The surface covered by this antibody Fv lay on an ester cyclase from Cyanophyceae, possibly a single domain of the protein. It centred on a tight turn between two strands, flanked by helices and loops rich in acidic side chains. All structures and binding effects described here were computed, not measured, and may be mistaken.

The target sequence was: MMYTQQTDYKTVIRDRFYHQAVDGNHLELIDEIFSPDCKFYASGEQEAVGRDAFKDYLSLFREALNFRHSVDDQIAEGDKVTTRWTVRGKHTKSLLGYEGRGNEVLYSGISIFEFNGSGQVVEVWSAFDQLGLHKQLGAAEPTPF

The starting Fv was: VH: QVQLQQSGPELVRPGASVKMSCKASGYIVESDAMHWVKQRPGQALEWIGMIIDGLGLNTLNQKFRGKATLNVDKSSNTAYMQLSSLTSEDSAVYYCARLYNEFDYWGQGTTLTVSS VL: DIQMTQSPASLSASVGETVTITCRASENIRNNLTWYQQKQGKSPQLLVYNANKLKEGVPSRFSGSGSGTQFSLKINSLQPEDFGGYFCQHDRKQPITFGGGTKLEVK

Heavy and light chain residues carry the prefixes H: and L: and are numbered sequentially along each chain; target residues have no prefix. In the starting model, H:His35 and H:Met50 met Ser118 in the turn, while L:Asp91, L:Gln94 and L:Ile96 gathered around Gly117. H:Leu55 and H:Leu57 rested on the helices, and L:Arg30 and L:Arg92 faced acidic residues. This design served as the first lead.

The first trial was H:D32N/L:R30T/L:R92M/L:I96V, and the predicted verdict was a large loss. L:Arg30 had formed salt bridges with Glu114 and Glu123, and L:Arg92 with Asp79 and Glu114. H:Asp32 had only grazed Gln120, and L:Ile96 had lain against Gly117. The variant could not be placed reliably. Removing positive charge opposite an acidic patch was a plausible cause, though no swap was tested alone.

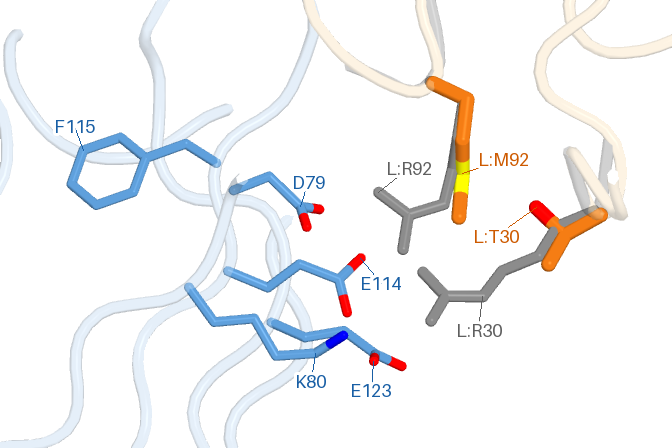
L:R92M and L:R30T, overlaid on the earlier pose near Asp79, Glu114 and Glu123, with old side chains gray, new ones orange and target residues blue. Here and below, any dashes link polar atoms that lie close in one sampled model; a bond that most other predictions lack is treated as absent in the text.

L:K93R was predicted to bind on par with the current lead and was not kept. Arginine leaned against Asp79 as lysine had, preserving both the charge and the contact.

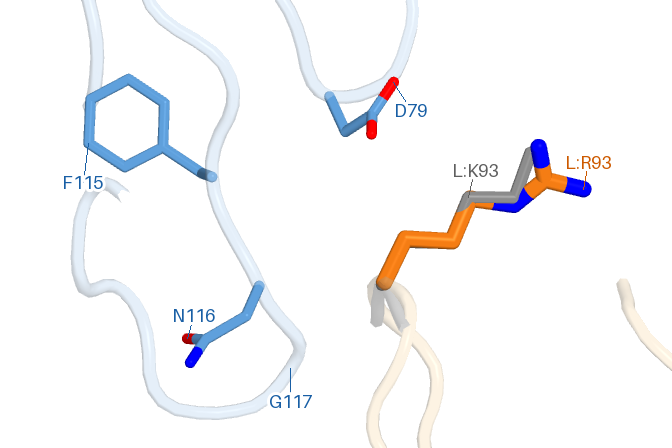
L:K93R beside Asp79, Asn116 and Gly117.

The H:L55Y variant's predicted affinity sank far below that of the current lead. Leucine in this CDR-H2 position had nestled against Glu32 and Ile33, whereas tyrosine left the model without a dependable binding mode. As the only swap it bore the responsibility, perhaps because a long, rigid ring could not fit where the branched side chain had.

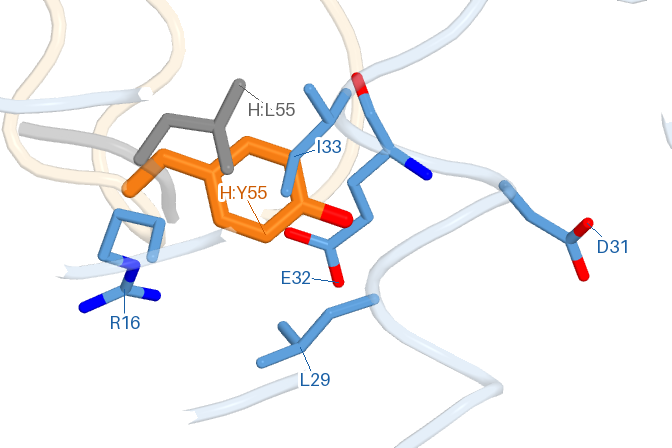
H:L55Y, overlaid on the earlier pose near Arg16, Glu32 and Ile33.

In the H:E30A/H:G54S/H:Y100G/L:Q94P variant, predicted recognition of the target was much poorer. H:Glu30 had made no lasting contact, but the H:Gly54 backbone had hydrogen-bonded to Arg16, H:Tyr100 had covered Pro36, and L:Gln94 had bonded to Gln5 and the Gly117 backbone. No trustworthy complex emerged. Glycine offers no ring and proline no hydrogen-bond donor, so either could have contributed.

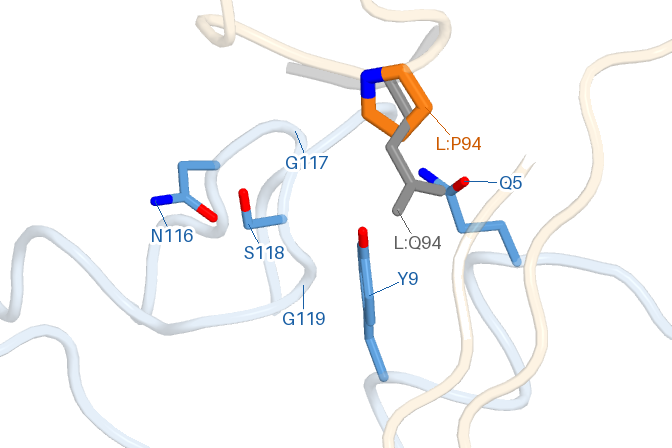
L:Q94P near Gln5 and Gly117.

For H:S31H, the computed verdict was a gain. Serine in CDR-H1 had scarcely reached Glu32, while histidine lay against it and formed a hydrogen bond. The longer polar side chain apparently bridged a gap to the carboxylate. H:Leu55 also gained contact with Arg16, including a backbone hydrogen bond. This variant became the current lead.

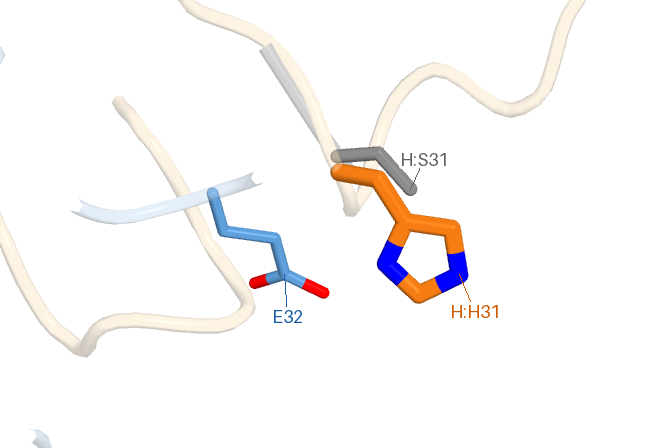
H:S31H beside Glu32.

H:H31R/H:Y100I/L:Q94M/L:I96L was expected to bind far more loosely than the current lead. H:Arg31 formed a salt bridge with Glu32, and L:Leu96 kept the contact with Gly117. However, H:Ile100 lost Pro36 and merely brushed Gln120, while L:Met94 touched Gln5 and Gly117 without glutamine's hydrogen bonds. The backbone bond from H:Leu55 to Arg16 also disappeared. Together these losses seemed to outweigh the new charge pair.

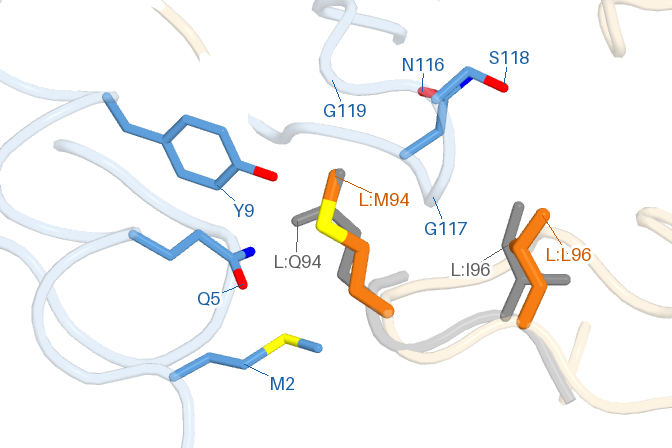
L:Q94M and L:I96L near Gln5, Tyr9 and Gly117.

The computed affinity of H:G56A/H:L57V/H:N101R/L:D91E fell below that of the current lead. H:Arg101 gained a salt bridge with Asp37, L:Glu91 added a hydrogen bond to Ser118, and H:Ala56 remained peripheral. But where H:Leu57 had fitted against Asp8, Tyr9, Val12 and Gly119, the shorter valine only skimmed the helix, and H:Leu55 again lost its bond to Arg16. Poorer packing there may have cost more than the polar additions returned.

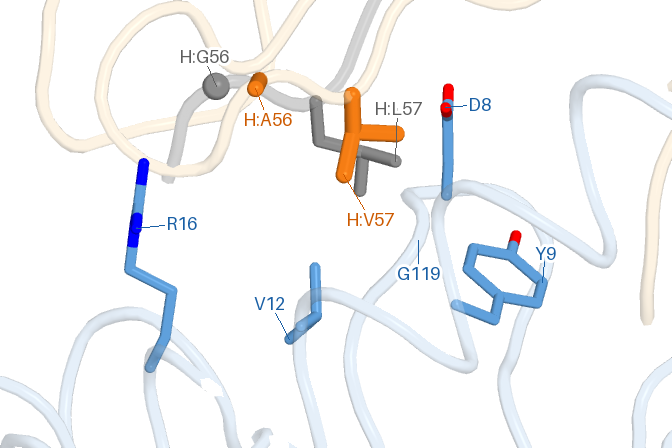
H:L57V and H:G56A near Asp8, Tyr9, Val12 and Arg16.

With H:H35Y/H:Y100N/L:R30G/L:D91G, modelled recognition was much poorer, and the variant's position on the target was uncertain. In the current lead, H:His35 had hydrogen-bonded to Ser118, H:Tyr100 had covered Pro36, L:Arg30 had paired with Glu114, and L:Asp91 had bonded backbone to backbone with Gly117. With so much of the interface altered at once, the blame could not be divided.

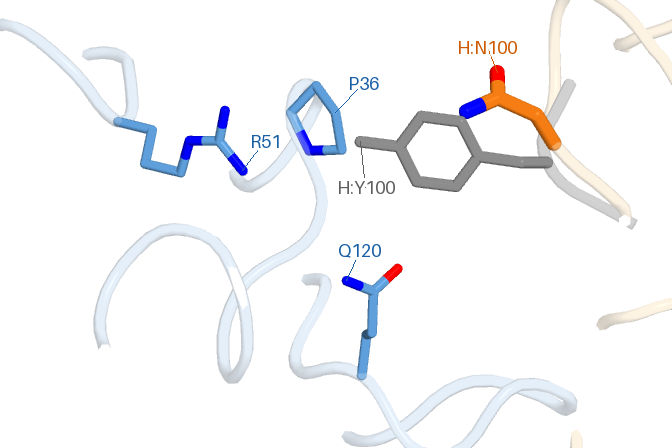
H:Y100N, overlaid on the earlier pose near Pro36, Arg51 and Gln120.

The predicted verdict on H:I52H/H:G54S/L:N32L/L:I96L was a gain. H:Ile52 and H:Gly54 had been only marginally engaged. Now H:His52 lay against Glu32, and H:Ser54 hydrogen-bonded to Glu32 and, through its backbone, to Arg16, which lost its bond to H:Leu55. H:Tyr100 also gained bonds to Arg51 and the Asp31 backbone. L:Leu32 stayed clear of the target, and L:Leu96 still met Gly117. Better polar pairing around Glu32 was a reasonable explanation, although H:G54S and L:I96L had each appeared in a losing combination. All four swaps entered the current lead.

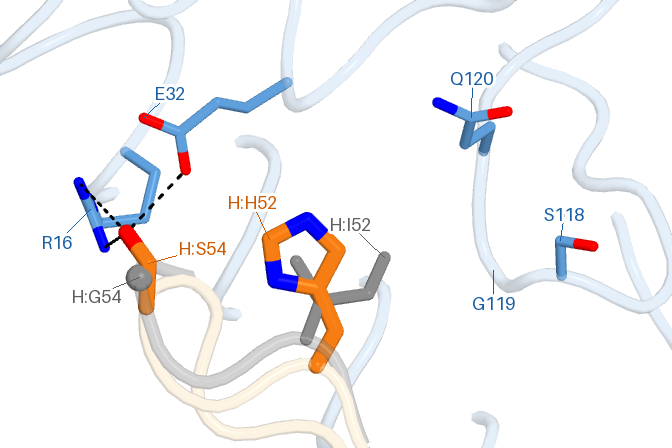
H:G54S and H:I52H near Arg16, Glu32 and Ser118.

H:H31Q/H:L55F/L:R92L/L:Q94Y was predicted to bind far more weakly than the current lead, and no reliable arrangement was found. The swaps replaced the histidine bonded to Glu32, the leucine against Arg16 and Ile33, the arginine paired with Asp79 and Glu114, and the glutamine bonded to Gln5 and Gly117. The result echoed the earlier ring at H:55 without isolating its effect.

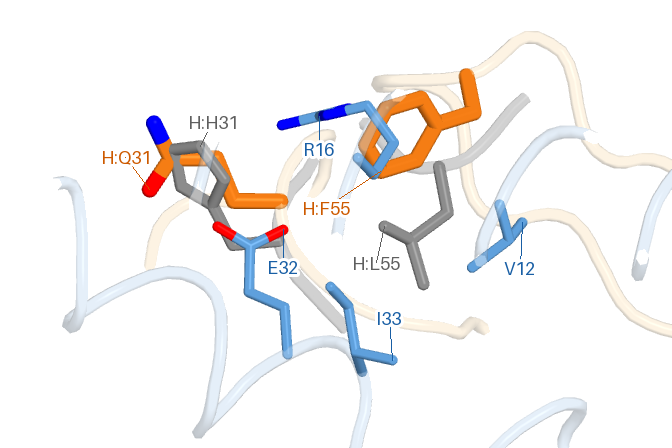
H:L55F and H:H31Q, overlaid on the earlier pose near Arg16, Glu32 and Ile33.

The H:G56S/H:L57I/H:Y100W/H:N101Y variant's modelled affinity dropped below that of the current lead. H:Ser56 gained a hydrogen bond to Arg16, and H:Tyr101 bonded to Ser35 as well as Asp37. Yet H:Ile57 lost Asp8 and Tyr9, and H:Trp100 kept Pro36 and Gln120 but lacked tyrosine's bonds to Asp31 and Arg51. A salt bridge between L:Lys53 and Asp37 also vanished. Leucine's shape and tyrosine's hydroxyl may both have mattered.

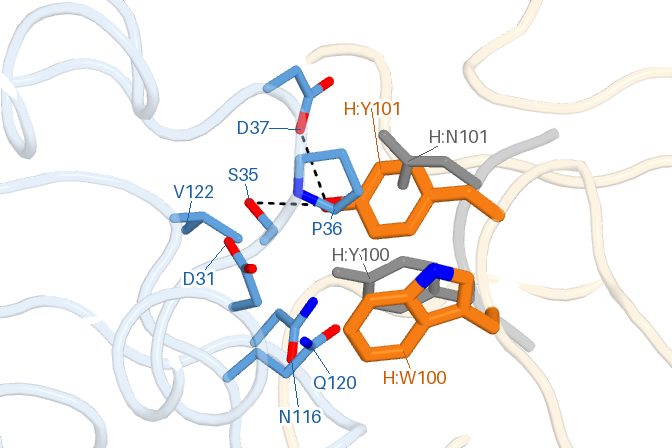
H:Y100W and H:N101Y near Asp31, Pro36, Asp37 and Gln120.

In the H:G56T variant, predicted recognition was essentially intact. Threonine, like glycine, only grazed Asp8, suggesting room for a small side chain but little to gain from it. The swap was not kept.

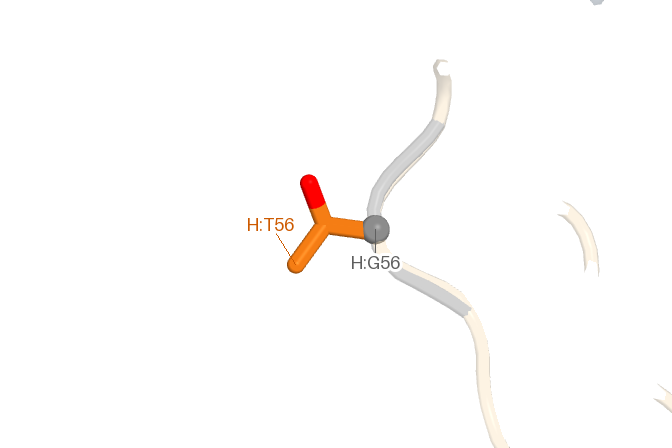
H:G56T, with no target residue close enough to be drawn.

For H:H35L/H:Y100A/H:N101I/L:Q94L, the computed verdict was a large loss. H:Leu35 let go of Ser118, and H:Ala100 no longer engaged the target. H:Ile101 still touched Pro36 but lost the hydrogen bond to Asp37, while L:Leu94 touched Gln5 and Gly117 without bonding to either. Nonpolar side chains probably left the target's polar groups without partners.

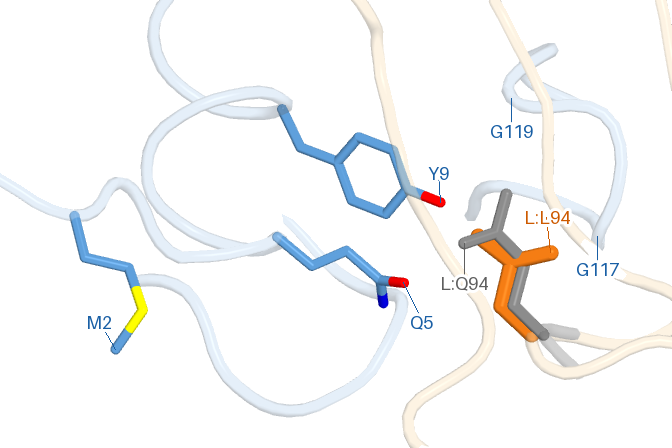
L:Q94L near Gln5, Tyr9 and Gly117.

H:L99N/H:N101R/L:R30K/L:K93R was predicted to bind more tightly than the current lead. H:Leu99 in CDR-H3 had hardly reached Ser118, whereas asparagine sat against it and formed a hydrogen bond. H:Arg101 turned the hydrogen bond to Asp37 into a salt bridge, while L:Lys53 lost its own. L:Lys30 preserved the pairing with Glu114 and Glu123, and L:Arg93 remained marginal. H:Tyr100 exchanged its bond to Asp31 for a backbone bond to Gln120. The CDR-H3 swaps offered the likeliest explanation, though neither was isolated and H:N101R had earlier been part of a loss. All four were carried forward.

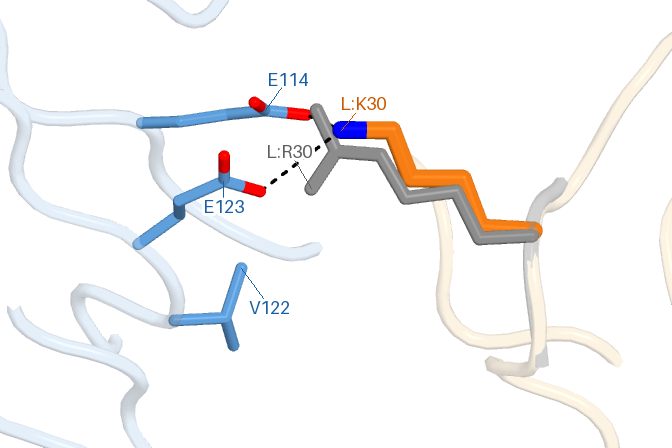
L:R30K beside Glu114 and Glu123.

The H:F103L variant's predicted affinity stayed level with that of the current lead. Phenylalanine had made only glancing contact with Ser118, and leucine made no steady contact at all. Neither this change nor the lost touch between H:Arg65 and Met1 seemed to matter, and the swap was not kept.

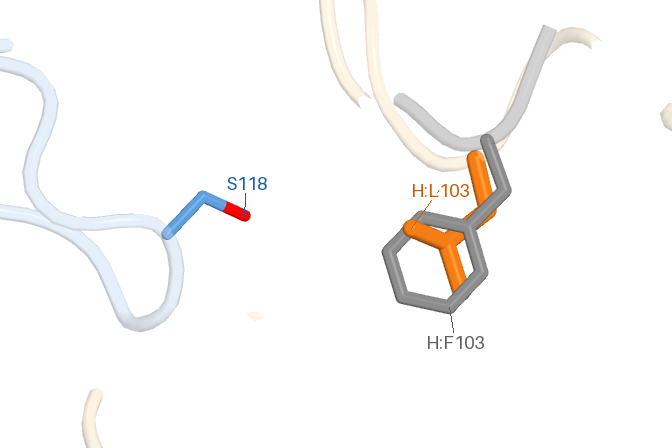
H:F103L near Ser118.

The best design therefore combined H:S31H/H:I52H/H:G54S/H:L99N/H:N101R with L:R30K/L:N32L/L:K93R/L:I96L. It was predicted to bind far better than the start, with a confidently modelled interface.

Its sequence was: VH: QVQLQQSGPELVRPGASVKMSCKASGYIVEHDAMHWVKQRPGQALEWIGMIHDSLGLNTLNQKFRGKATLNVDKSSNTAYMQLSSLTSEDSAVYYCARNYREFDYWGQGTTLTVSS VL: DIQMTQSPASLSASVGETVTITCRASENIKNLLTWYQQKQGKSPQLLVYNANKLKEGVPSRFSGSGSGTQFSLKINSLQPEDFGGYFCQHDRRQPLTFGGGTKLEVK

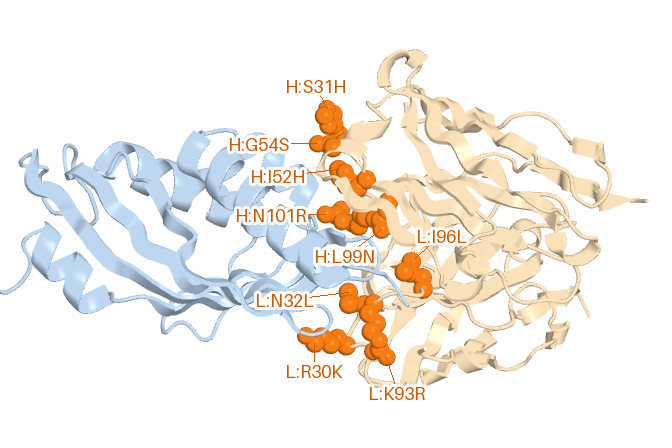
The whole final complex, with the target pale blue, the binder pale orange and side chains that differ from the start as orange spheres.

The predictions favored a binder that surrounded the target's turn with hydrogen-bonding groups: H:His35 and H:Asn99 at Ser118, and L:Asp91 and L:Gln94 at Gly117, with H:Met50 and L:Leu96 supplying nonpolar contact. Glu32 suited polar neighbours, namely H:His31, H:His52 and H:Ser54, of which only H:His31 earned its credit alone. The other acidic patches were matched by positive charge, with L:Lys30 and L:Arg92 facing the cluster of Asp79, Glu114 and Glu123, and H:Arg101 facing Asp37. Leucines at H:55 and H:57 fitted the helices, and H:Tyr100 offered a ring to Pro36 and a hydrogen bond to Arg51.

The clearest thing to avoid was an aromatic ring at H:55. Predicted losses also accompanied every replacement of H:His35, H:Leu57, H:Tyr100, L:Asp91 or L:Gln94, and every removal of charge at L:30 or L:92, although these always came with other swaps. The peripheral positions H:56, H:103 and L:93 each tolerated a modest swap without predicted benefit.